An arginine closed the target chain, a long, positively charged residue on a short loop beyond the last helix. Together with that helix, a nearby strand and the prolines flanking the strand, it formed much of the site considered here. The target was subunit IIB of a PTS cellobiose transporter from Aerococcus, and the binder was a nanobody (VHH). Every structure and every effect on binding described here was predicted by computation, not measured.

Target sequence: MKKVLIVCAGGMSSSLVAKKATALFQTAGKAIEVNATSVYAGQKAIEDDQFDLYLVSPQTRMFFDQLAKFANRMHKPIAKIPPQAYVPLPRQTQMLADLIEVHLENR

Starting nanobody: QVQLVETGGGLVQPGGSLRLSCTASGFPFWIYAMNWVRQAPGKGLEWLSGISYLSDEISYADSVKGRFTISRDNAKNTLYLQMNSLQPDDTAVYFCARPKRALGGLHLEGTAYWGQGTQVTVSS

Structure prediction before any mutation:
């Protein structure tokens, strides 16, 4: 099971984005789980080396450099999600899934 | 299969301009950083410019800064290089290049894929 964490501003739409991505991977038979959390909790998760890939939502992009310092120290990938991939609709969820897989495969 | 095809090269007079295009296929172009490199006759590869996948990070070699502009259109899977104020020393084959990793840097190291190149000749 590969674990992916989206650092986001919170709210219902972020949880739904993570749920839709996880469901897409489950339907495709891929062992990838996507979760979402706040900036503070996300930074602690990176410091504790809890995930295989970190993603930064469009709304929290200003924290990217800060979070990347921790992820790079732990030798874990971190990437920004473009706004076009951060929508819980089928095409946009597939875009997010593609982003995730490319970054997990390039480890 | 990863394919990169450069077009737009040609013969120009000193001070002239050209716009190079690189059309990508066989991979999710919008996720990858992309670079332009060139090889002048009898010389090694020279990195010119790179652009991140969101176009929010752009870098240039000192030799082309202020004269060349990199851009991309992810909807068209195309990378561009606008070249202005061309001089004879800019004569080279120009390549677009993709790193092996999606988070590959804006530099020559870690490049895994190249196009066939397009010839730019600046006649004095």
């Amino acid at each position: 099971m590969k674990k992916v964490l989206i650092v986001c501003a919170g709210g219902m739409s972020s949880s739904l984005v993570a749920k839709k991505a996880t469901a897409l991977f489950q339907t495709a038979g891929k062992a990838i789980e996507v979760n979402a959390t706040s900036v503070y909790a996300g930074q602690k998760a990176i410091e504790d080396d809890q995930f295989d890939l970190y993603l930064v939502s469009p709304q929290t992009r200003m924290f990217f450099d800060q979070l990347a310092k921790f992820a790079n120290r732990m030798h874990k990938p971190i990437a920004k999600i473009p706004p076009q991939a951060y929508v819980p609709l089928p095409r946009q969820t597939q875009m997010l899934a593609d982003l995730i897989e490319v970054h997990l495969e390039n480890r | 299969q990863v394919q990169l095809v450069e077009t737009g090269g040609g013969l120009v007079q000193p001070g002239g301009s050209l716009r190079l295009s690189c059309t990508a296929s066989g991979f999710p172009f919008w996720i990858y950083a992309m670079n332009w490199v060139r090889q002048a006759p009898g010389k090694g590869l020279e990195w010119l410019s790179g652009i991140s996948y969101l176009s929010d990070e752009i870098s240039y070699a000192d030799s082309v800064k202020g004269r060349f502009t990199i851009s991309r259109d992810n909807a068209k899977n195309t990378l561009y290089l606008q070249m202005n104020s061309l001089q004879p020393d800019d004569t080279a084959v120009y390549f677009c290049a993709r790193p092996k990793r999606a988070l590959g840097g804006l530099h020559l190291e870690g490049t895994a894929y190249w196009g066939q190149g397009t010839q730019v000749t600046v006649s004095s």

Residues were numbered sequentially along each chain, without an antibody numbering scheme. Each variant was made from, and compared with, the best design up to that point, called the reference. The first reference was the starting nanobody, which could not be placed on the target with confidence.

## Variant 1: positions 30 and 103

The nanobody carrying p.Trp30Leu in CDR1 and p.Leu103Asp in CDR3 was predicted to bind worse than the start. One change shrank a large aromatic side chain, and the other put a charge in place of a hydrocarbon. Neither design had a reliable position on the target, so no contact explained the result, and both changes were dropped.

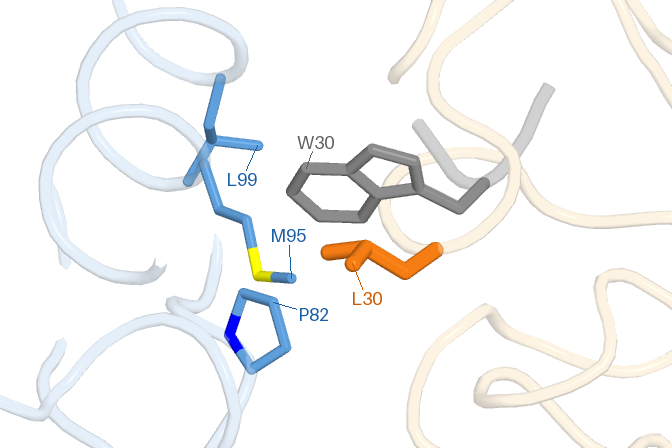
The binder's p.Trp30Leu is shown with the old side chain in gray, the new one in orange, and target Pro82, Met95 and Leu99 in blue. Throughout, dashed lines are the polar contacts of just the one model drawn; the text goes by what most predictions agree on, which may be fewer bonds.

## Variant 2: glutamine at 103

On its own, p.Leu103Gln was predicted to boost binding greatly. The complex now took a definite shape, in which binder Gln103 lay against His103 of the target helix and formed a hydrogen bond with it. Glutamine is close to leucine in bulk but ends in an amide that can donate and accept hydrogen bonds, which probably suited the histidine ring. This variant became the reference.

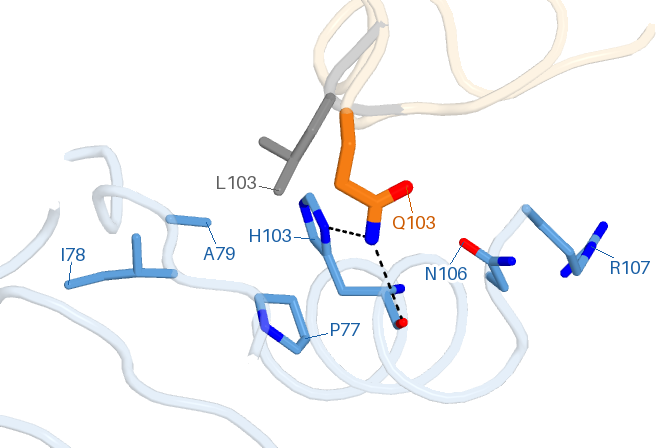
The binder's p.Leu103Gln is shown among target Pro77, Ile78, Ala79, His103, Asn106 and Arg107.

## Variant 3: positions 100 and 102

Predicted binding was sharply reduced by the CDR3 pair p.Lys100Trp and p.Ala102Arg. In the reference, binder Lys100 only grazed target Arg107, while binder Ala102 was hydrogen-bonded to that arginine, backbone to backbone. The variant had no dependable placement and was discarded. The added bulk may have disturbed the loop, or the new arginine may have been repelled by the target's, but the effects could not be separated.

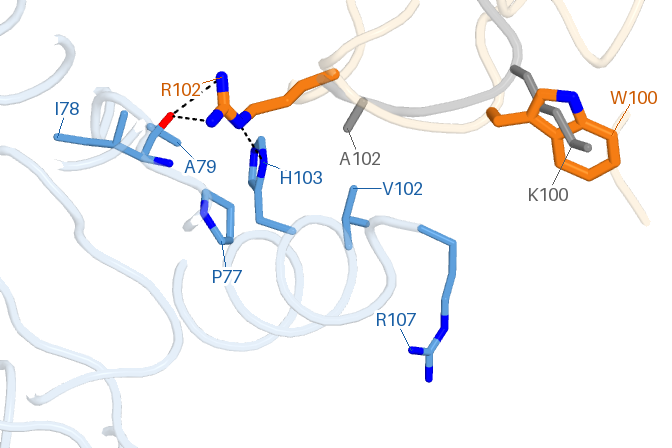
The binder's p.Lys100Trp and p.Ala102Arg are shown with target residues including Val102, His103 and Arg107.

## Variant 4: serine at 33

With p.Ala33Ser in CDR1, the modelled interface deteriorated. Neither alanine nor serine kept in contact with the target, so the effect appeared to be indirect. Binder Tyr32 lost its packing and hydrogen bond with target Arg107, and binder Ala102 lost its backbone bond to the same residue while coming to rest on target His103. The reference was kept.

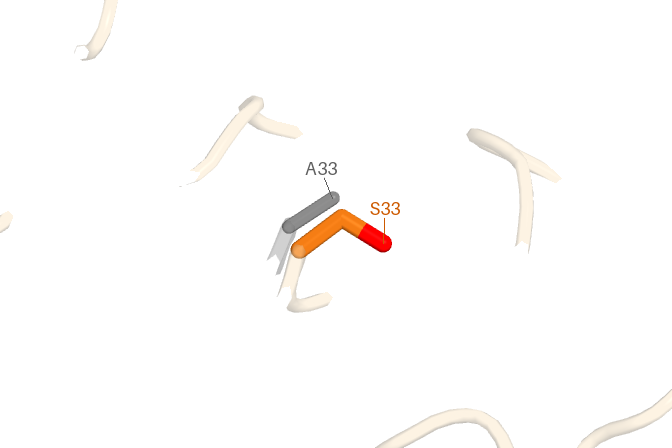
The binder's p.Ala33Ser is shown, with no target residue near enough to be drawn.

## Variant 5: alanine at 103

The p.Gln103Ala variant was predicted to bind far worse and was set aside. Binder Gln103 had both touched target His103 and hydrogen-bonded to it, whereas with alanine the nanobody's position became uncertain again. A methyl group has neither the reach nor the polar end of glutamine, which suggested that this contact helped to locate CDR3.

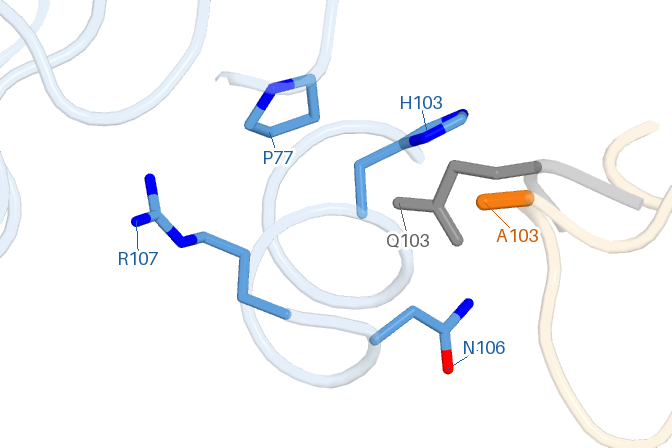
The binder's p.Gln103Ala is shown beside target Pro77, His103, Asn106 and Arg107.

## Variant 6: positions 101 and 107

Together, p.Arg101His and p.His107Gly in CDR3 improved predicted binding. Binder Arg101 had leaned on target Asn106 and Arg107, while the histidine that replaced it stayed against Asn106 and gained a hydrogen bond to its backbone. Binder position 107 made no lasting contact as either histidine or glycine.

The new bond may have helped, as may the removal of a positive charge beside the target's arginine. Glycine could also have eased the loop's conformation, so neither change could be credited alone. Both were carried into the new reference.

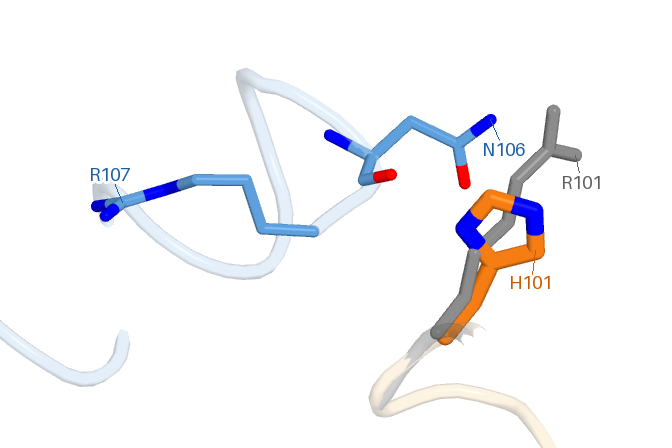
The binder's p.Arg101His is shown next to target Asn106 and Arg107.

## Variant 7: glycine at 56

In CDR2, p.Asp56Gly was predicted to diminish binding. Binder Asp56 had rested against target Arg61 and formed salt bridges with both Arg61 and Lys80, and glycine kept none of this. Binder Glu57 took up a salt bridge with target Lys80, and binder Ile31 met target Asp98, but these gains apparently did not make up for a carboxylate well placed among basic residues. Aspartate was retained.

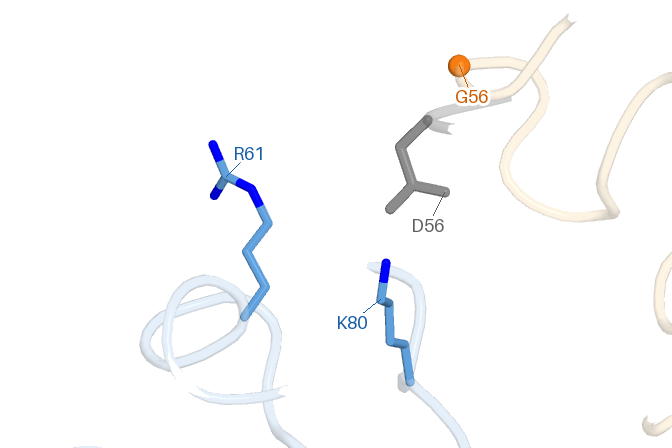
The binder's p.Asp56Gly is shown with target Arg61 and Lys80.

## Variant 8: methionine at 103

The modelled interface deteriorated markedly with p.Gln103Met. In the reference, binder Gln103 lay against target Pro77 and His103 and hydrogen-bonded to the histidine. Methionine touched the same residues but made no such bond. Since the side chains are of similar length and flexibility, the comparison pointed to the amide as the useful feature, and glutamine stayed.

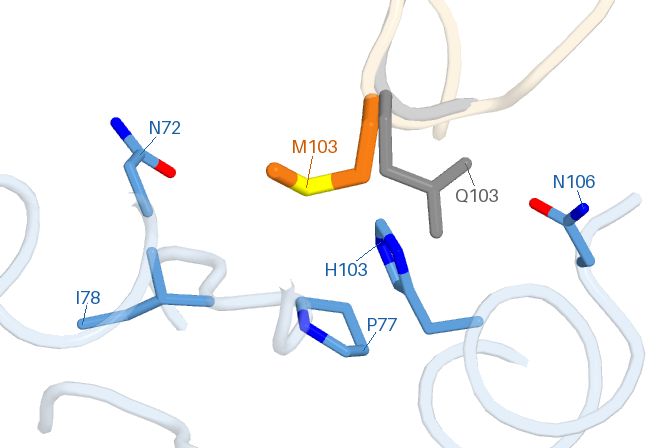
The binder's p.Gln103Met is shown among target Asn72, Pro77, Ile78, His103 and Asn106.

## Variant 9: glutamine at 32

After p.Tyr32Gln in CDR1, the nanobody was predicted to bind much worse. Binder Tyr32 had packed against target Arg107 and hydrogen-bonded to its backbone, whereas the variant gave no trustworthy arrangement of the complex. Glutamine can also form hydrogen bonds, but it probably lacked the reach and the flat, rigid surface of the phenol ring. The change was not kept.

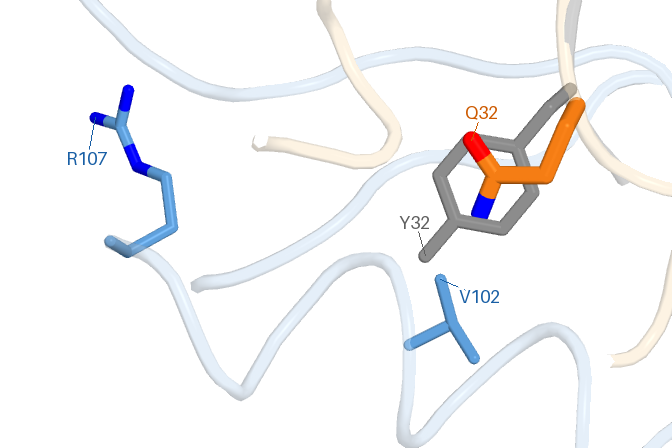
The binder's p.Tyr32Gln is shown near target Val102 and Arg107.

## Variant 10: serine at 33 revisited

Made this time in a nanobody carrying His101 and Gly107, p.Ala33Ser was predicted to boost binding. Once more, neither the old nor the new side chain had a persistent partner on the target, so the contacts did not explain the gain. The contrast with variant 4 suggested that the effect of this CDR1 position depended on the sequence of CDR3. Ser33 joined the reference.

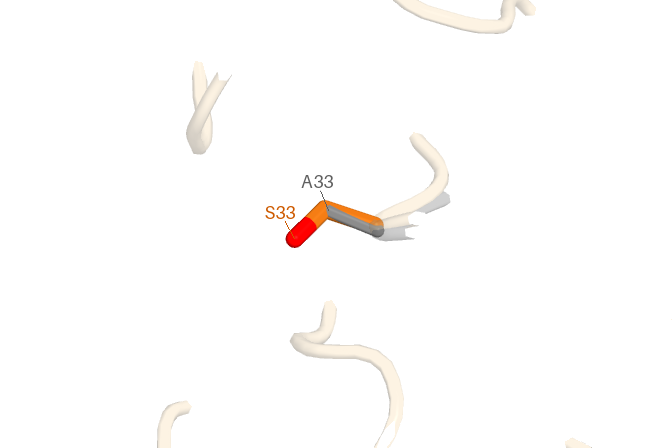
The binder's p.Ala33Ser is shown without target residues, none being close enough to draw.

## Variant 11: positions 101 and 102

Combining p.His101Ala with p.Ala102Glu greatly reduced predicted binding. Binder residue 101 left target Asn106, settled on target Val102 and His103, and took over the backbone bond to target Arg107 that binder Ala102 had made. The new Glu102 packed against and hydrogen-bonded to target Asn106, which binder Lys100 now touched as well.

Meanwhile, binder Gln103 lost its contact with target Pro77 and the hydrogen bonds that it made in this reference to target His103 and the backbone of Ile78. The loop seemed to have slipped along the target, gaining contacts at the cost of more valuable ones. The reference stood.

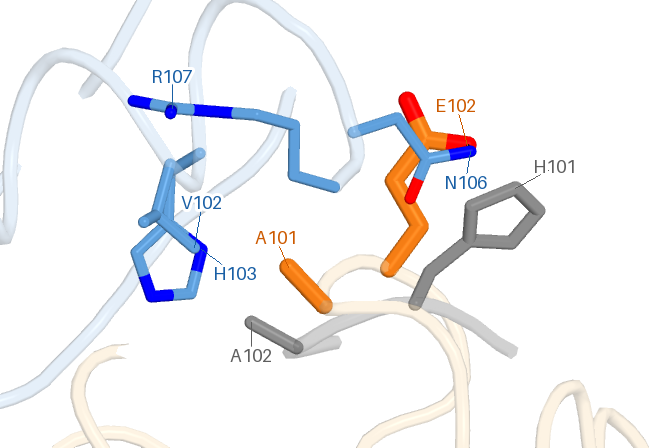
The binder's p.His101Ala and p.Ala102Glu are shown with target Val102, His103, Asn106 and Arg107.

## Variant 12: leucine at 103

Restoring the starting residue with p.Gln103Leu was predicted to diminish binding severely. Leucine still lay against target Pro77 and His103, but its side chain could not hydrogen-bond to the histidine or to the backbone of target Ile78. Glutamine, which was kept, appeared to tie the binder to both the strand and the helix in a way that nonpolar contact could not.

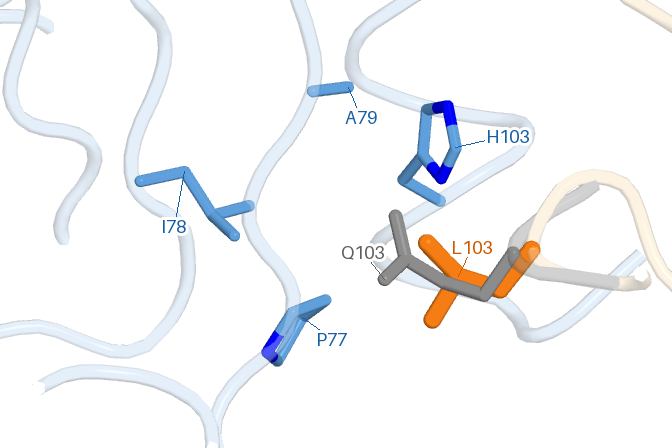
The binder's p.Gln103Leu is shown beside target Pro77, Ile78, Ala79 and His103.

## Variant 13: positions 54 and 100

A variant with p.Leu54Phe in CDR2 and p.Lys100His in CDR3 was predicted to bind worse. Phenylalanine covered target Lys80 and Pro82 as leucine had, and histidine, like lysine before it, only brushed target Arg107. These unchanged contacts gave no reason for the decline and did not single out either change. Neither was adopted.

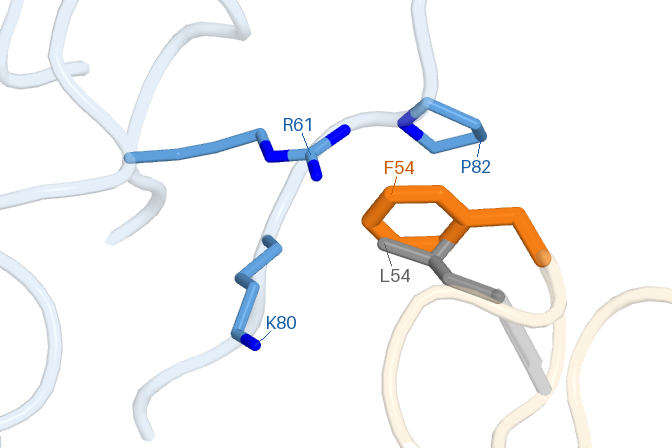
The binder's p.Leu54Phe is shown with target Arg61, Lys80 and Pro82.

## Variant 14: positions 101 and 102 revisited

Predicted binding fell steeply with p.His101Leu and p.Ala102Thr. In the reference, binder His101 and Ala102 were hydrogen-bonded to the backbones of target Asn106 and Arg107, respectively, but the variant could not be positioned reliably. Leucine had no polar group to replace that of histidine, and the branched threonine may have hindered the close approach of the backbones. Either or both could have been responsible, and the pair was dropped.

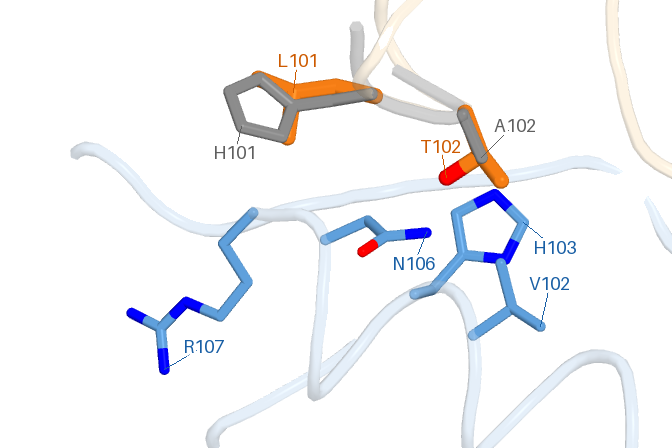
The binder's p.His101Leu and p.Ala102Thr are shown near target Val102, His103, Asn106 and Arg107.

## Variant 15: methionine at 30

The CDR1 change p.Trp30Met made the modelled interface deteriorate badly. Binder Trp30 had spanned a hydrophobic patch formed by target Pro82, Met95 and Leu99, and methionine no longer reached Leu99. Farther off, binder Gln103 lost its contact with target Pro77 and its bond to the backbone of Ile78. The broad indole ring therefore seemed both to cover the patch and to steady the seating of the whole nanobody. Tryptophan remained.

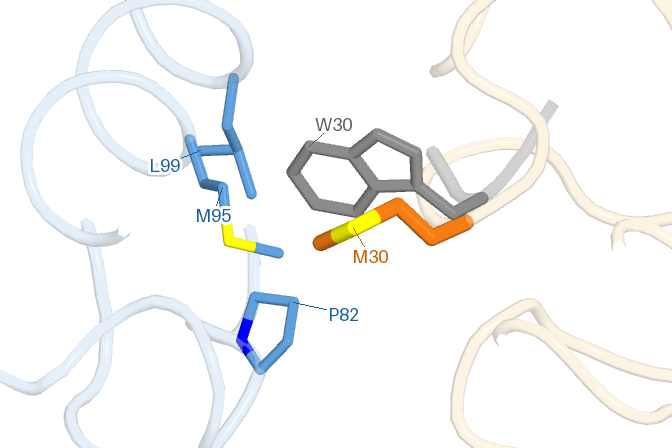
The binder's p.Trp30Met is shown against target Pro82, Met95 and Leu99.

## Variant 16: methionine at 103 revisited

With binder Ser33 now present, the p.Gln103Met variant was again predicted to bind far worse. Methionine preserved the packing against target Pro77 and His103 but gave up the hydrogen bonds to that histidine and to the backbone of target Ile78. Unlike the preference at binder position 33, the preference for glutamine held in both backgrounds, and the reference was unaltered.

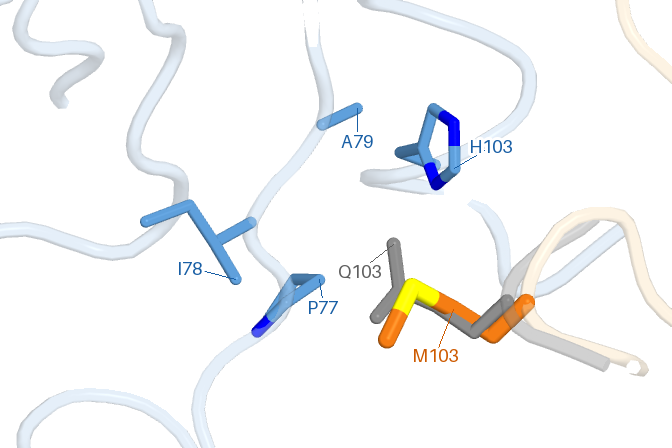
The binder's p.Gln103Met is shown with target Pro77, Ile78, Ala79 and His103.

## Variant 17: histidine at 32

Predicted binding was reduced by p.Tyr32His. Where tyrosine had lain against target Arg107 and bonded to its backbone, histidine made only glancing contact with target Val102 and Arg107, although binder Ala102 gained contact with target His103. The penalty was milder than that of glutamine in an earlier reference, perhaps because a smaller aromatic ring preserved part of tyrosine's shape. Tyrosine was retained.

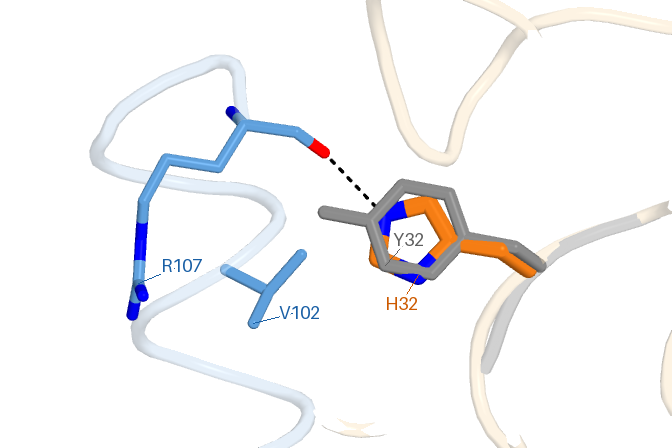
The binder's p.Tyr32His is shown beside target Val102 and Arg107.

## Variant 18: alanine at 56

The change p.Asp56Ala was predicted to diminish binding strongly and was not carried forward. The salt bridge from binder Asp56 to target Lys80 vanished, and alanine found no stable partner. Binder Leu54 also parted from target Lys80, and binder Gln103 from target Pro77, while binder Ile31 again reached target Asp98. As with glycine, loss of the negative charge was the likeliest cause.

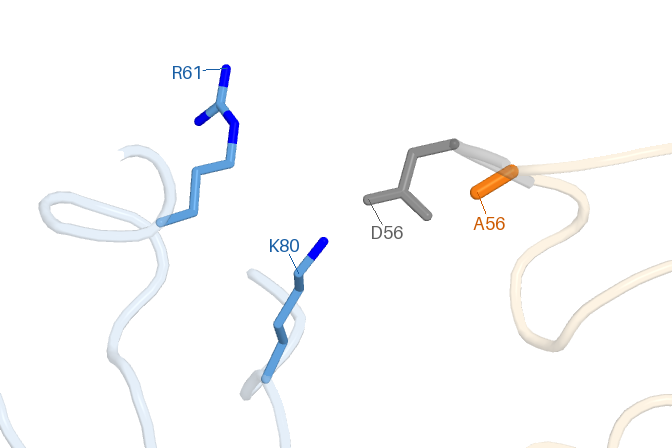
The binder's p.Asp56Ala is shown near target Arg61 and Lys80.

## The resulting design and its site

The best design of the series was variant 10, which carried p.Ala33Ser, p.Arg101His, p.Leu103Gln and p.His107Gly. It was predicted to bind far better than the start, and its interface was modelled with confidence.

Final nanobody: QVQLVETGGGLVQPGGSLRLSCTASGFPFWIYSMNWVRQAPGKGLEWLSGISYLSDEISYADSVKGRFTISRDNAKNTLYLQMNSLQPDDTAVYFCARPKHAQGGLGLEGTAYWGQGTQVTVSS

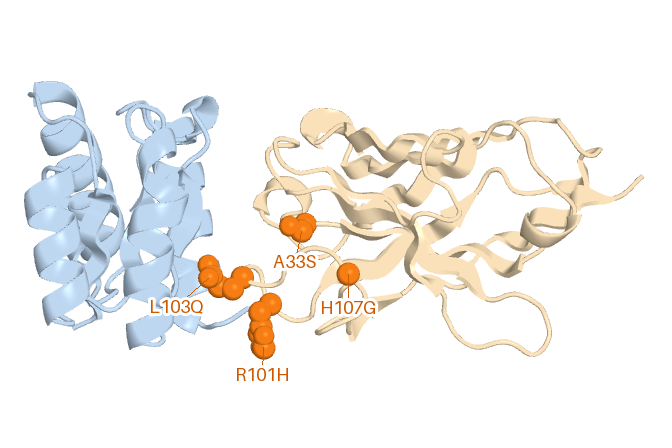
The whole final complex is shown with the target in pale blue, the binder in pale orange, and the side chains that differ from the start as orange spheres.

The predictions most clearly favored glutamine at binder position 103, where it could hydrogen-bond to target His103 and the backbone of Ile78. They also favored a broad aromatic side chain at 30, with tryptophan covering target Pro82, Met95 and Leu99, a tyrosine at 32 against target Arg107, and an aspartate at 56 facing target Lys80. Around these, binder Ile31 lay on target Leu99 and Val102, while binder Tyr53 and Leu54 engaged target Lys80 and Pro82, although none of the three was changed alone.

Along the target's terminal loop, the favored arrangement was histidine at binder position 101 and a small alanine at 102, each bonded to the target's backbone. That evidence came only from paired changes, as did the support for binder Gly107, and serine at 33 was favored only once His101 and Gly107 were present. The predictions argued against a nonpolar residue at binder position 103 even when it packed like glutamine, against smaller side chains at 30 or 32, against removing the charge at 56, and against CDR3 changes that gained contacts by displacing Gln103.